Engineer: What stands out most on this target's surface?

Analyst: An exposed phenylalanine on a helix, ringed by hydrophobic residues, with charged ones close by. The target is a hydrogenase maturation protease from a candidate-phylum bacterium, and the binder is a two-helix minibinder. Structures and binding outcomes here are all computed; nothing has been measured.

Engineer: These are the starting sequences.
Target: MKGKQVFVFGNPELPADSLPIRLLPSLRERFSDVSFLFLDPNEEWEPPDPLVVIDTVVGIRDVRIFEGIDVFTAAPTVSMHDFDALFNLRYLAKLGKLGRVIVIGVPPELSADAALPAVVSELEKILPD
Starting binder, the first template: PSIEEEVEEDLIALAEAMIERVRRMLAEASDRRVRRVLERELARLQRKLREIRRRLAARRAAQ
Which residue is that phenylalanine, and what meets it?

Analyst: It is the target's F83. In the starting model, binder residues L11, L14, A15 and M18 on helix 1 and L45, K48 and I52 on helix 2 all touch it. Further along, binder E6 and D10 pair with the target's K94, while R40 pairs with its E13.

Engineer: Take a variant with R21Q on helix 1 and V37M and L45F on helix 2. How does it fare?

Analyst: The modelled interface deteriorates sharply, so the template stays. R21 had hydrogen-bonded to the backbone of the target's P76, V37 had packed on E13 and L14, and L45 on M80 and F83. The variant has no reliable predicted placement, so there are no new contacts to compare, and the three mutations can't be separated.

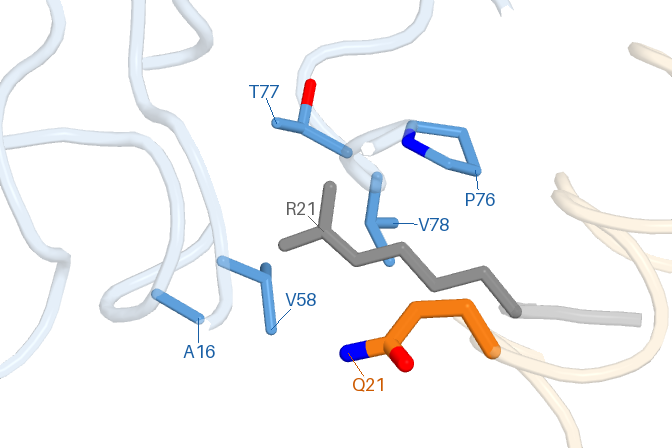
Close-up of R21Q near the target's P76, T77 and V78, with the old side chain gray, the new one orange and the target's residues blue. In every panel, a dashed line is a polar contact in that particular model; some don't hold up in repeat predictions, and the text doesn't count them.

Engineer: What about R21I with R44T, one on each helix?

Analyst: The modelled interface deteriorates, and the template is kept. I21 still touches the target's P76 but loses the hydrogen bond and the contact with V78. T44 loses R44's packing on M80. Isoleucine's side chain cannot hydrogen-bond, which probably contributes, though R44T may matter too.

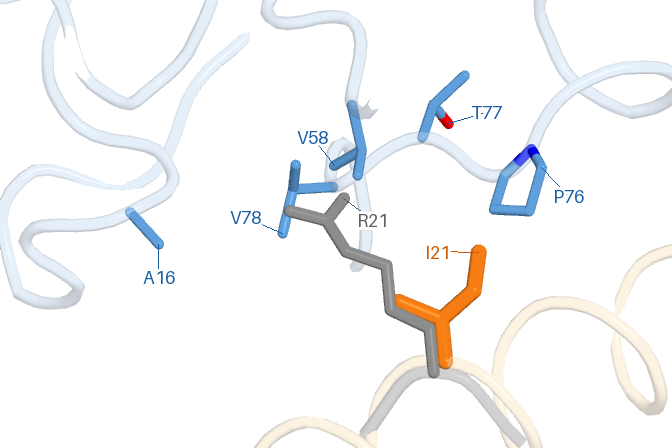
Close-up of R21I beside the target's P76, T77 and V78.

Engineer: And E41L with L45R, both on helix 2?

Analyst: A sharp deterioration of the modelled interface; the template is unchanged. E41 had hydrogen-bonded to the backbone of the target's M80, and L45 had packed on M80 and F83. Again the prediction finds no dependable pose. A likely factor is the positive charge that L45R puts where a hydrophobic side chain had sat.

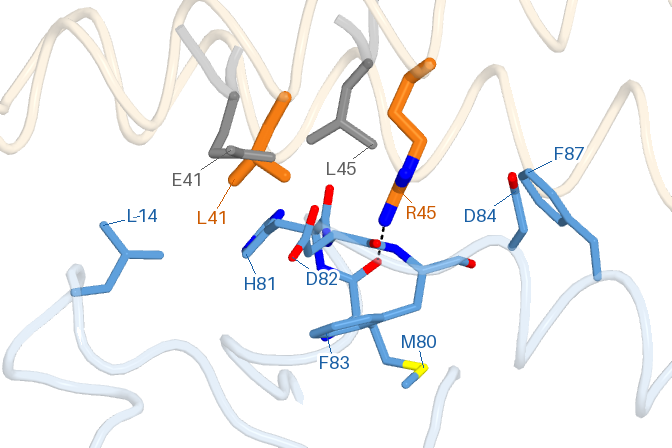
Close-up of L45R and E41L around the target's L14, M80 and F83.

Engineer: Consider E5I and L14V on helix 1, plus S30G in the loop.

Analyst: The modelled interface deteriorates, so the template stands. Positions 5 and 30 have no steady target contact before or after. V14 keeps the target's F83 and gains T73 but loses L86, perhaps because valine is smaller than leucine. Contacts made by A17, E41 and K48 also drop out.

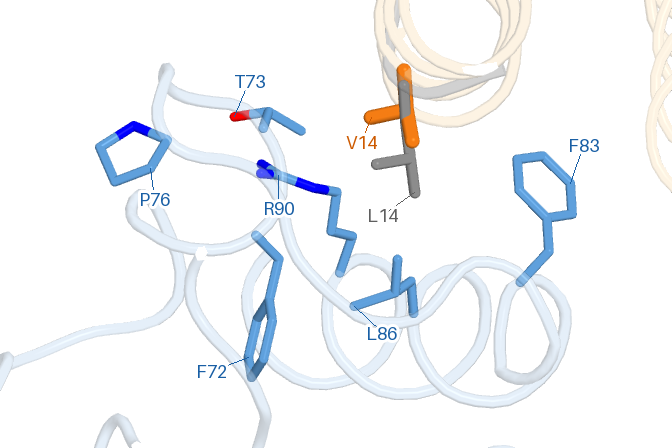
Close-up of L14V near the target's T73, F83 and L86.

Engineer: Does A15T on helix 1, paired with R40N on helix 2, change much?

Analyst: Yes, the modelled interface deteriorates sharply, and the template remains. A15 had rested on the target's F83, and R40 had formed a salt bridge with E13. No trustworthy pose emerges for the variant. Asparagine is uncharged and cannot replace that salt bridge, a plausible part of the loss, but A15T is not ruled out.

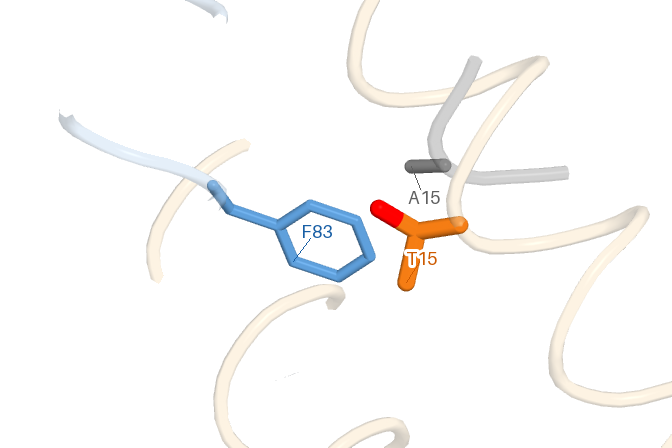
Close-up of A15T facing the target's F83.

Engineer: Next, L11M and L14I on helix 1 with K48R on helix 2.

Analyst: The modelled interface improves, and this variant becomes the template. M11 keeps the target's F83 and F87 and adds L86 and R90. I14 keeps F83 and L86 and adds T73 and R90. R48 preserves K48's contacts, including the salt bridge with D84. Methionine's long, flexible side chain may help it reach more of the surface, but the three mutations came together.

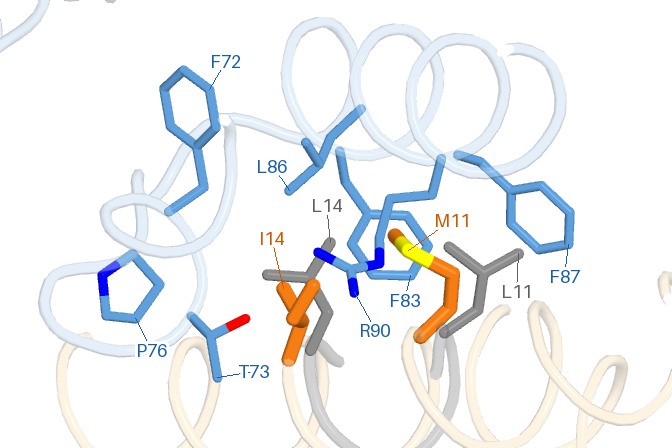
Close-up of L14I and L11M around the target's T73, F83, L86, F87 and R90.

Engineer: On that template, L38M and L45W, both on helix 2?

Analyst: The modelled interface deteriorates sharply; the template holds. W45 touches more of the target than L45 did, adding V78 and S79 to M80 and F83. Yet M38 nearly loses L14, M18 loses F83, V22 loses V78, and E41 loses its hydrogen bond. Tryptophan's bulk may be displacing its neighbours.

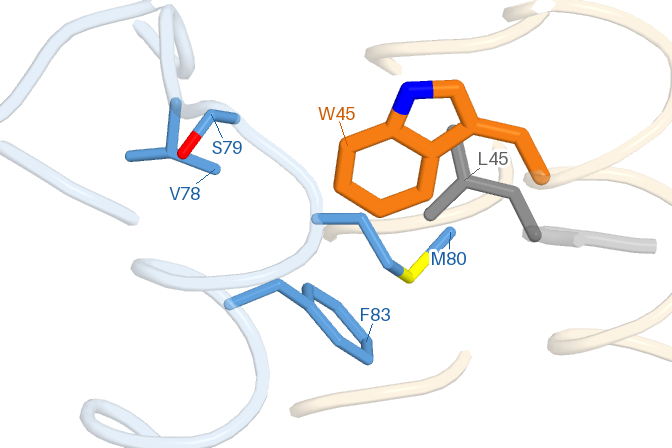
Close-up of L45W against the target's V78, S79, M80 and F83.

Engineer: Now E8Q and M18Y on helix 1, with E41K on helix 2.

Analyst: Another sharp deterioration in the modelled interface, and no new template. M18 had touched the target's P76, T77, V78 and F83; Y18 keeps only F83. K41 gains packing on L14, V78 and M80 but gives up E41's hydrogen bond to the M80 backbone. Position 8 stays marginal, near F87. The narrower contact at 18 is a possible cause, not an isolated one.

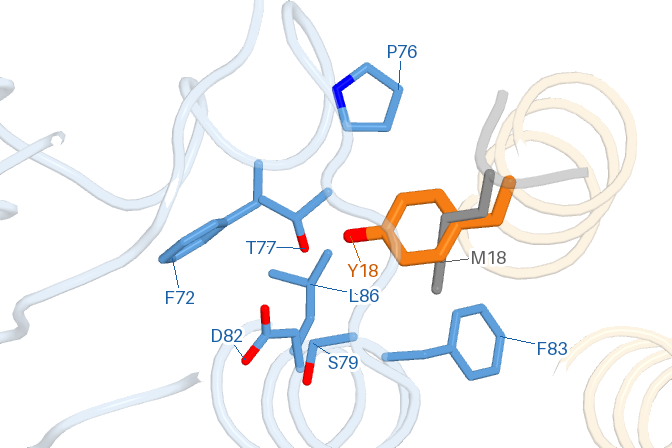
Close-up of M18Y near the target's P76, T77 and F83.

Engineer: How about V7N with M18R, both on helix 1?

Analyst: The modelled interface improves, giving a new template. N7 gives up packing on the target's F87 side chain but hydrogen-bonds to that residue's backbone, keeping R90, Y91 and K94. R18 swaps M18's contacts with P76, T77 and V78 for a salt bridge with D82 and a hydrogen bond to the F72 backbone, and still packs on F83. Arginine's positive charge suits D82, a likely benefit, though V7N shares the credit.

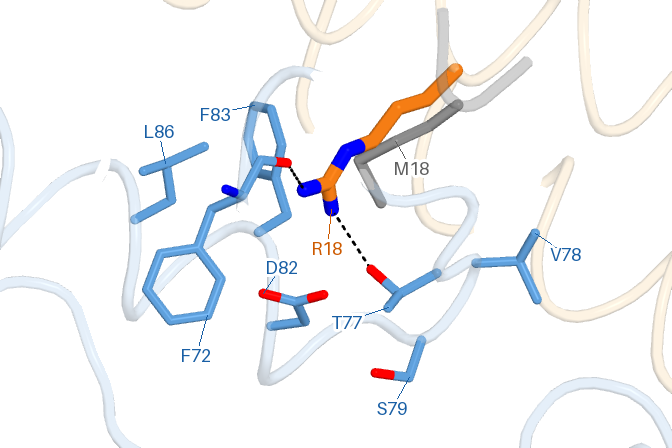
Close-up of M18R among the target's F72, D82 and F83.

Engineer: Then E4D and D10E on helix 1, and V34E on helix 2?

Analyst: The modelled interface deteriorates, leaving the template in place. D4 keeps a hydrogen bond to the target's Y91 but not the packing. E10 retains the salt bridges with R90 and K94. E34 loses V34's contact with P15, where a charged side chain is probably less suitable. R18 also loses its salt bridge with D82, so the cause remains mixed.

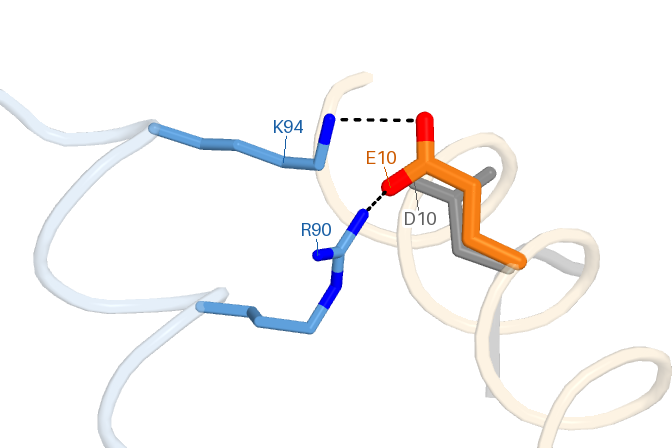
Close-up of D10E with the target's R90 and K94.

Engineer: What does N7V do alongside V37A?

Analyst: The modelled interface deteriorates; the template carries on. V7 regains packing on the target's F87 but loses the hydrogen bond to its backbone, since valine's side chain cannot make one. That probably counts against it. A37 still touches E13 and L14, though it is smaller, and I14 loses L86.

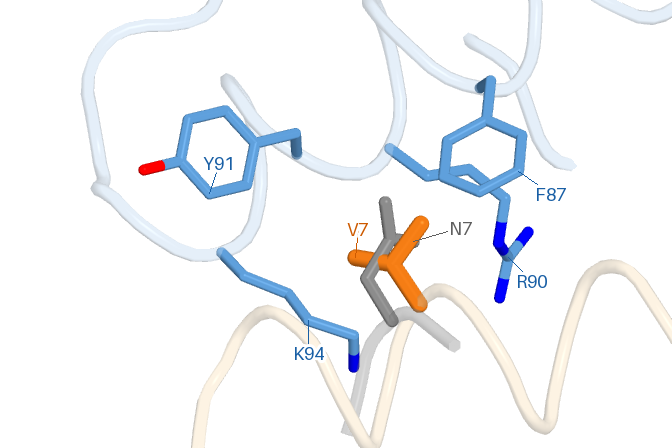
Close-up of N7V near the target's F87, R90, Y91 and K94.

Engineer: And N7W with A15G, both on helix 1?

Analyst: The modelled interface improves, and the variant takes over as the template. W7 keeps the hydrogen bond to the F87 backbone and adds packing on the F87 side chain, while holding the target's R90, Y91 and K94. G15 makes only marginal contact with F83. Tryptophan's large aromatic surface, combined with its ability to hydrogen-bond, is a reasonable explanation, but A15G is not separated from it.

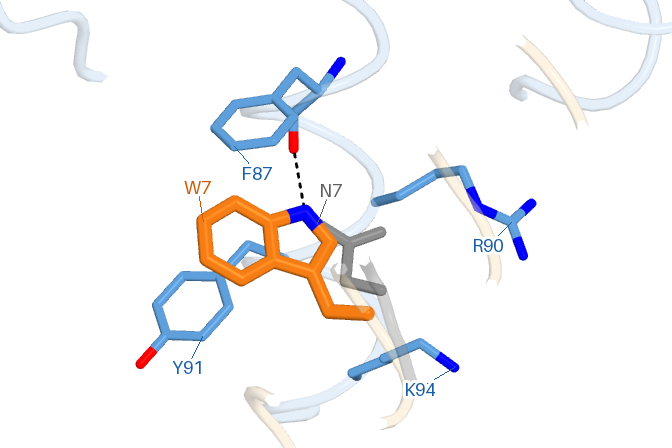
Close-up of N7W with the target's F87, R90, Y91 and K94.

Engineer: Suppose W7V, M11K and R18M are combined on helix 1.

Analyst: The modelled interface deteriorates sharply, so the template persists. V7 keeps only the target's Y91 and K94, K11 only F87, and M18 trades R18's salt bridge and hydrogen bonds for packing on T77 and F83. One likely problem is K11's positive charge near the target's R90, but all three positions lose contacts.

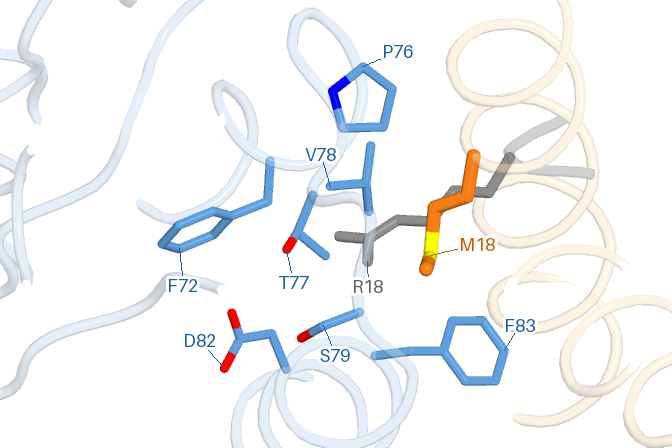
Close-up of R18M around the target's F72, T77, D82 and F83.

Engineer: Would R21K on helix 1 and R44F on helix 2 be tolerated?

Analyst: Not according to the prediction: the modelled interface deteriorates, and the template stays put. K21 still packs on the target's P76, as R21 does. F44 keeps M80 and adds D84. The losses lie elsewhere, in I3's contact with L95 and R18's hydrogen bonds to the F72 and S79 backbones. The direct contacts don't explain the result.

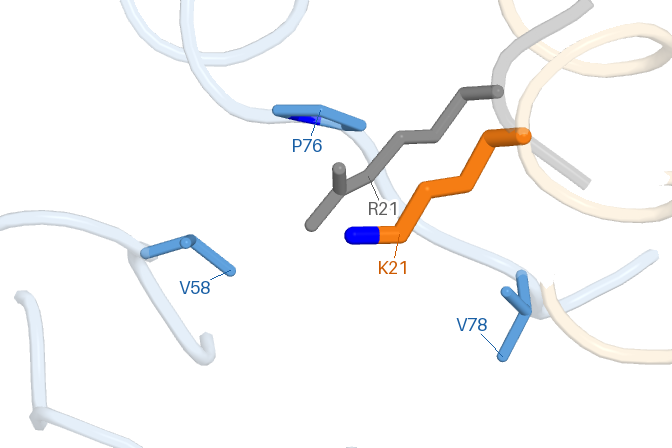
Close-up of R21K beside the target's V58, P76 and V78.

Engineer: Try M11I on helix 1 with R33V on helix 2.

Analyst: The modelled interface deteriorates sharply, and the template survives. I11 keeps the target's F83, L86 and F87 but loses R90, perhaps because isoleucine is shorter than methionine. R33 had only grazed E13, and V33 has no steady contact. E6's salt bridge with K94 also disappears.

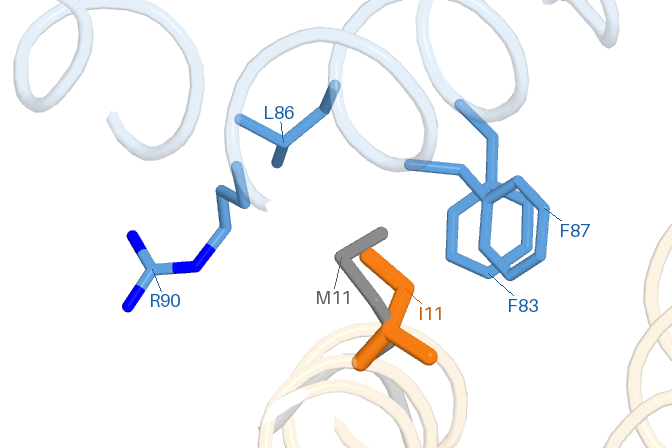
Close-up of M11I near the target's F83, L86, F87 and R90.

Engineer: What if M11F and I14V are paired on helix 1?

Analyst: A sharp deterioration again in the modelled interface, with the template retained. F11 keeps the target's F83 and F87 but loses L86 and R90. V14 keeps F83 and picks up F87, losing T73, L86 and R90. R18 loses its salt bridge with D82. Phenylalanine's rigid ring may fit less well than flexible methionine, but I14V clouds the reading.

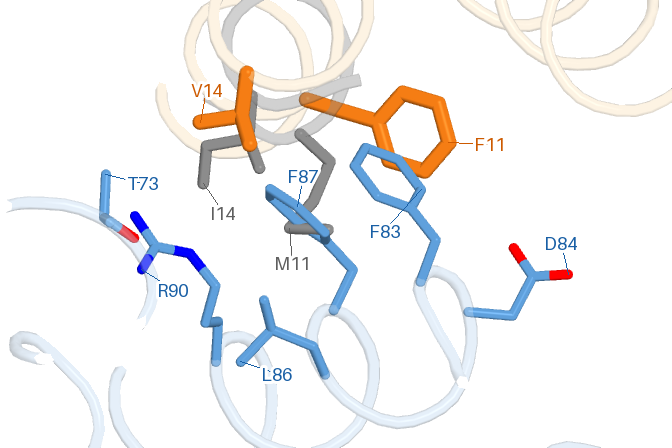
Close-up of M11F and I14V around the target's T73, F83, L86, F87 and R90.

Engineer: And W7V, I14V and R23K, all on helix 1?

Analyst: The modelled interface deteriorates; the template is not replaced. V7 loses the hydrogen bond to the F87 backbone and the contact with the target's K94. V14 loses L86 and R90, in keeping with valine's smaller size. Position 23 touches nothing steadily in either form. R18 again loses D82.

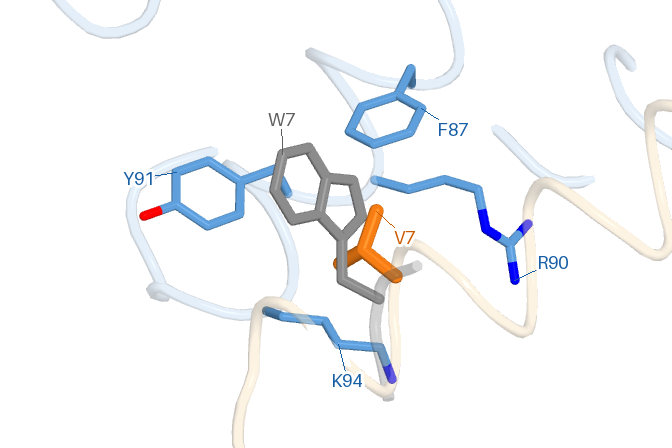
Close-up of W7V with the target's F87, R90, Y91 and K94.

Engineer: Where does that leave the template?

Analyst: The best design is the variant that brought in N7W and A15G. Against the start it carries V7W, L11M, L14I, A15G, M18R and K48R, and its modelled interface is far better.
Final binder: PSIEEEWEEDMIAIGEARIERVRRMLAEASDRRVRRVLERELARLQRRLREIRRRLAARRAAQ

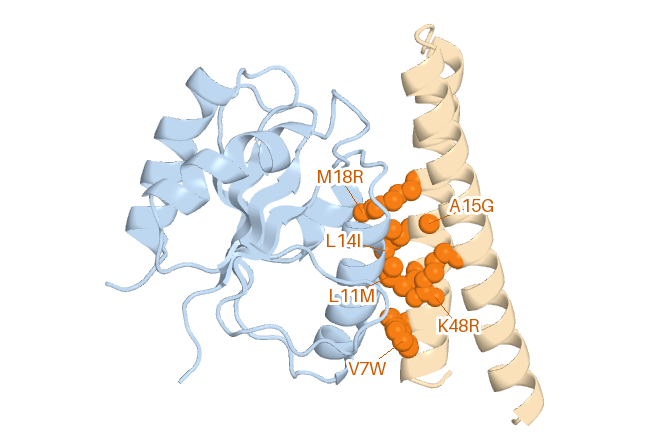
The whole final complex, with the target pale blue, the binder pale orange and the side chains that differ from the start shown as orange spheres.

Engineer: So what does this target want from a binder?

Analyst: The predictions favor a helix 1 that covers the target's F83 and F87 with side chains matched to each spot. Position 7 favors a large aromatic that can also hydrogen-bond to the F87 backbone; valine there accompanies every setback after asparagine or tryptophan is in place. Position 11 favors methionine over lysine, isoleucine or phenylalanine, and position 14 favors isoleucine, with valine losing the target's L86 each time. Position 18 favors arginine, which can pair with D82.

Acids at 6 and 10 suit the target's K94, and a base at 48 suits D84. On helix 2, L45 is best left alone, as phenylalanine, arginine and tryptophan all coincide with sharp losses. Keeping R21, E41, R40 and V34 also looks prudent. Most of these mutations were tested in combination, so each lesson is a lead rather than a proof, and whether any of these designs truly binds remains unknown.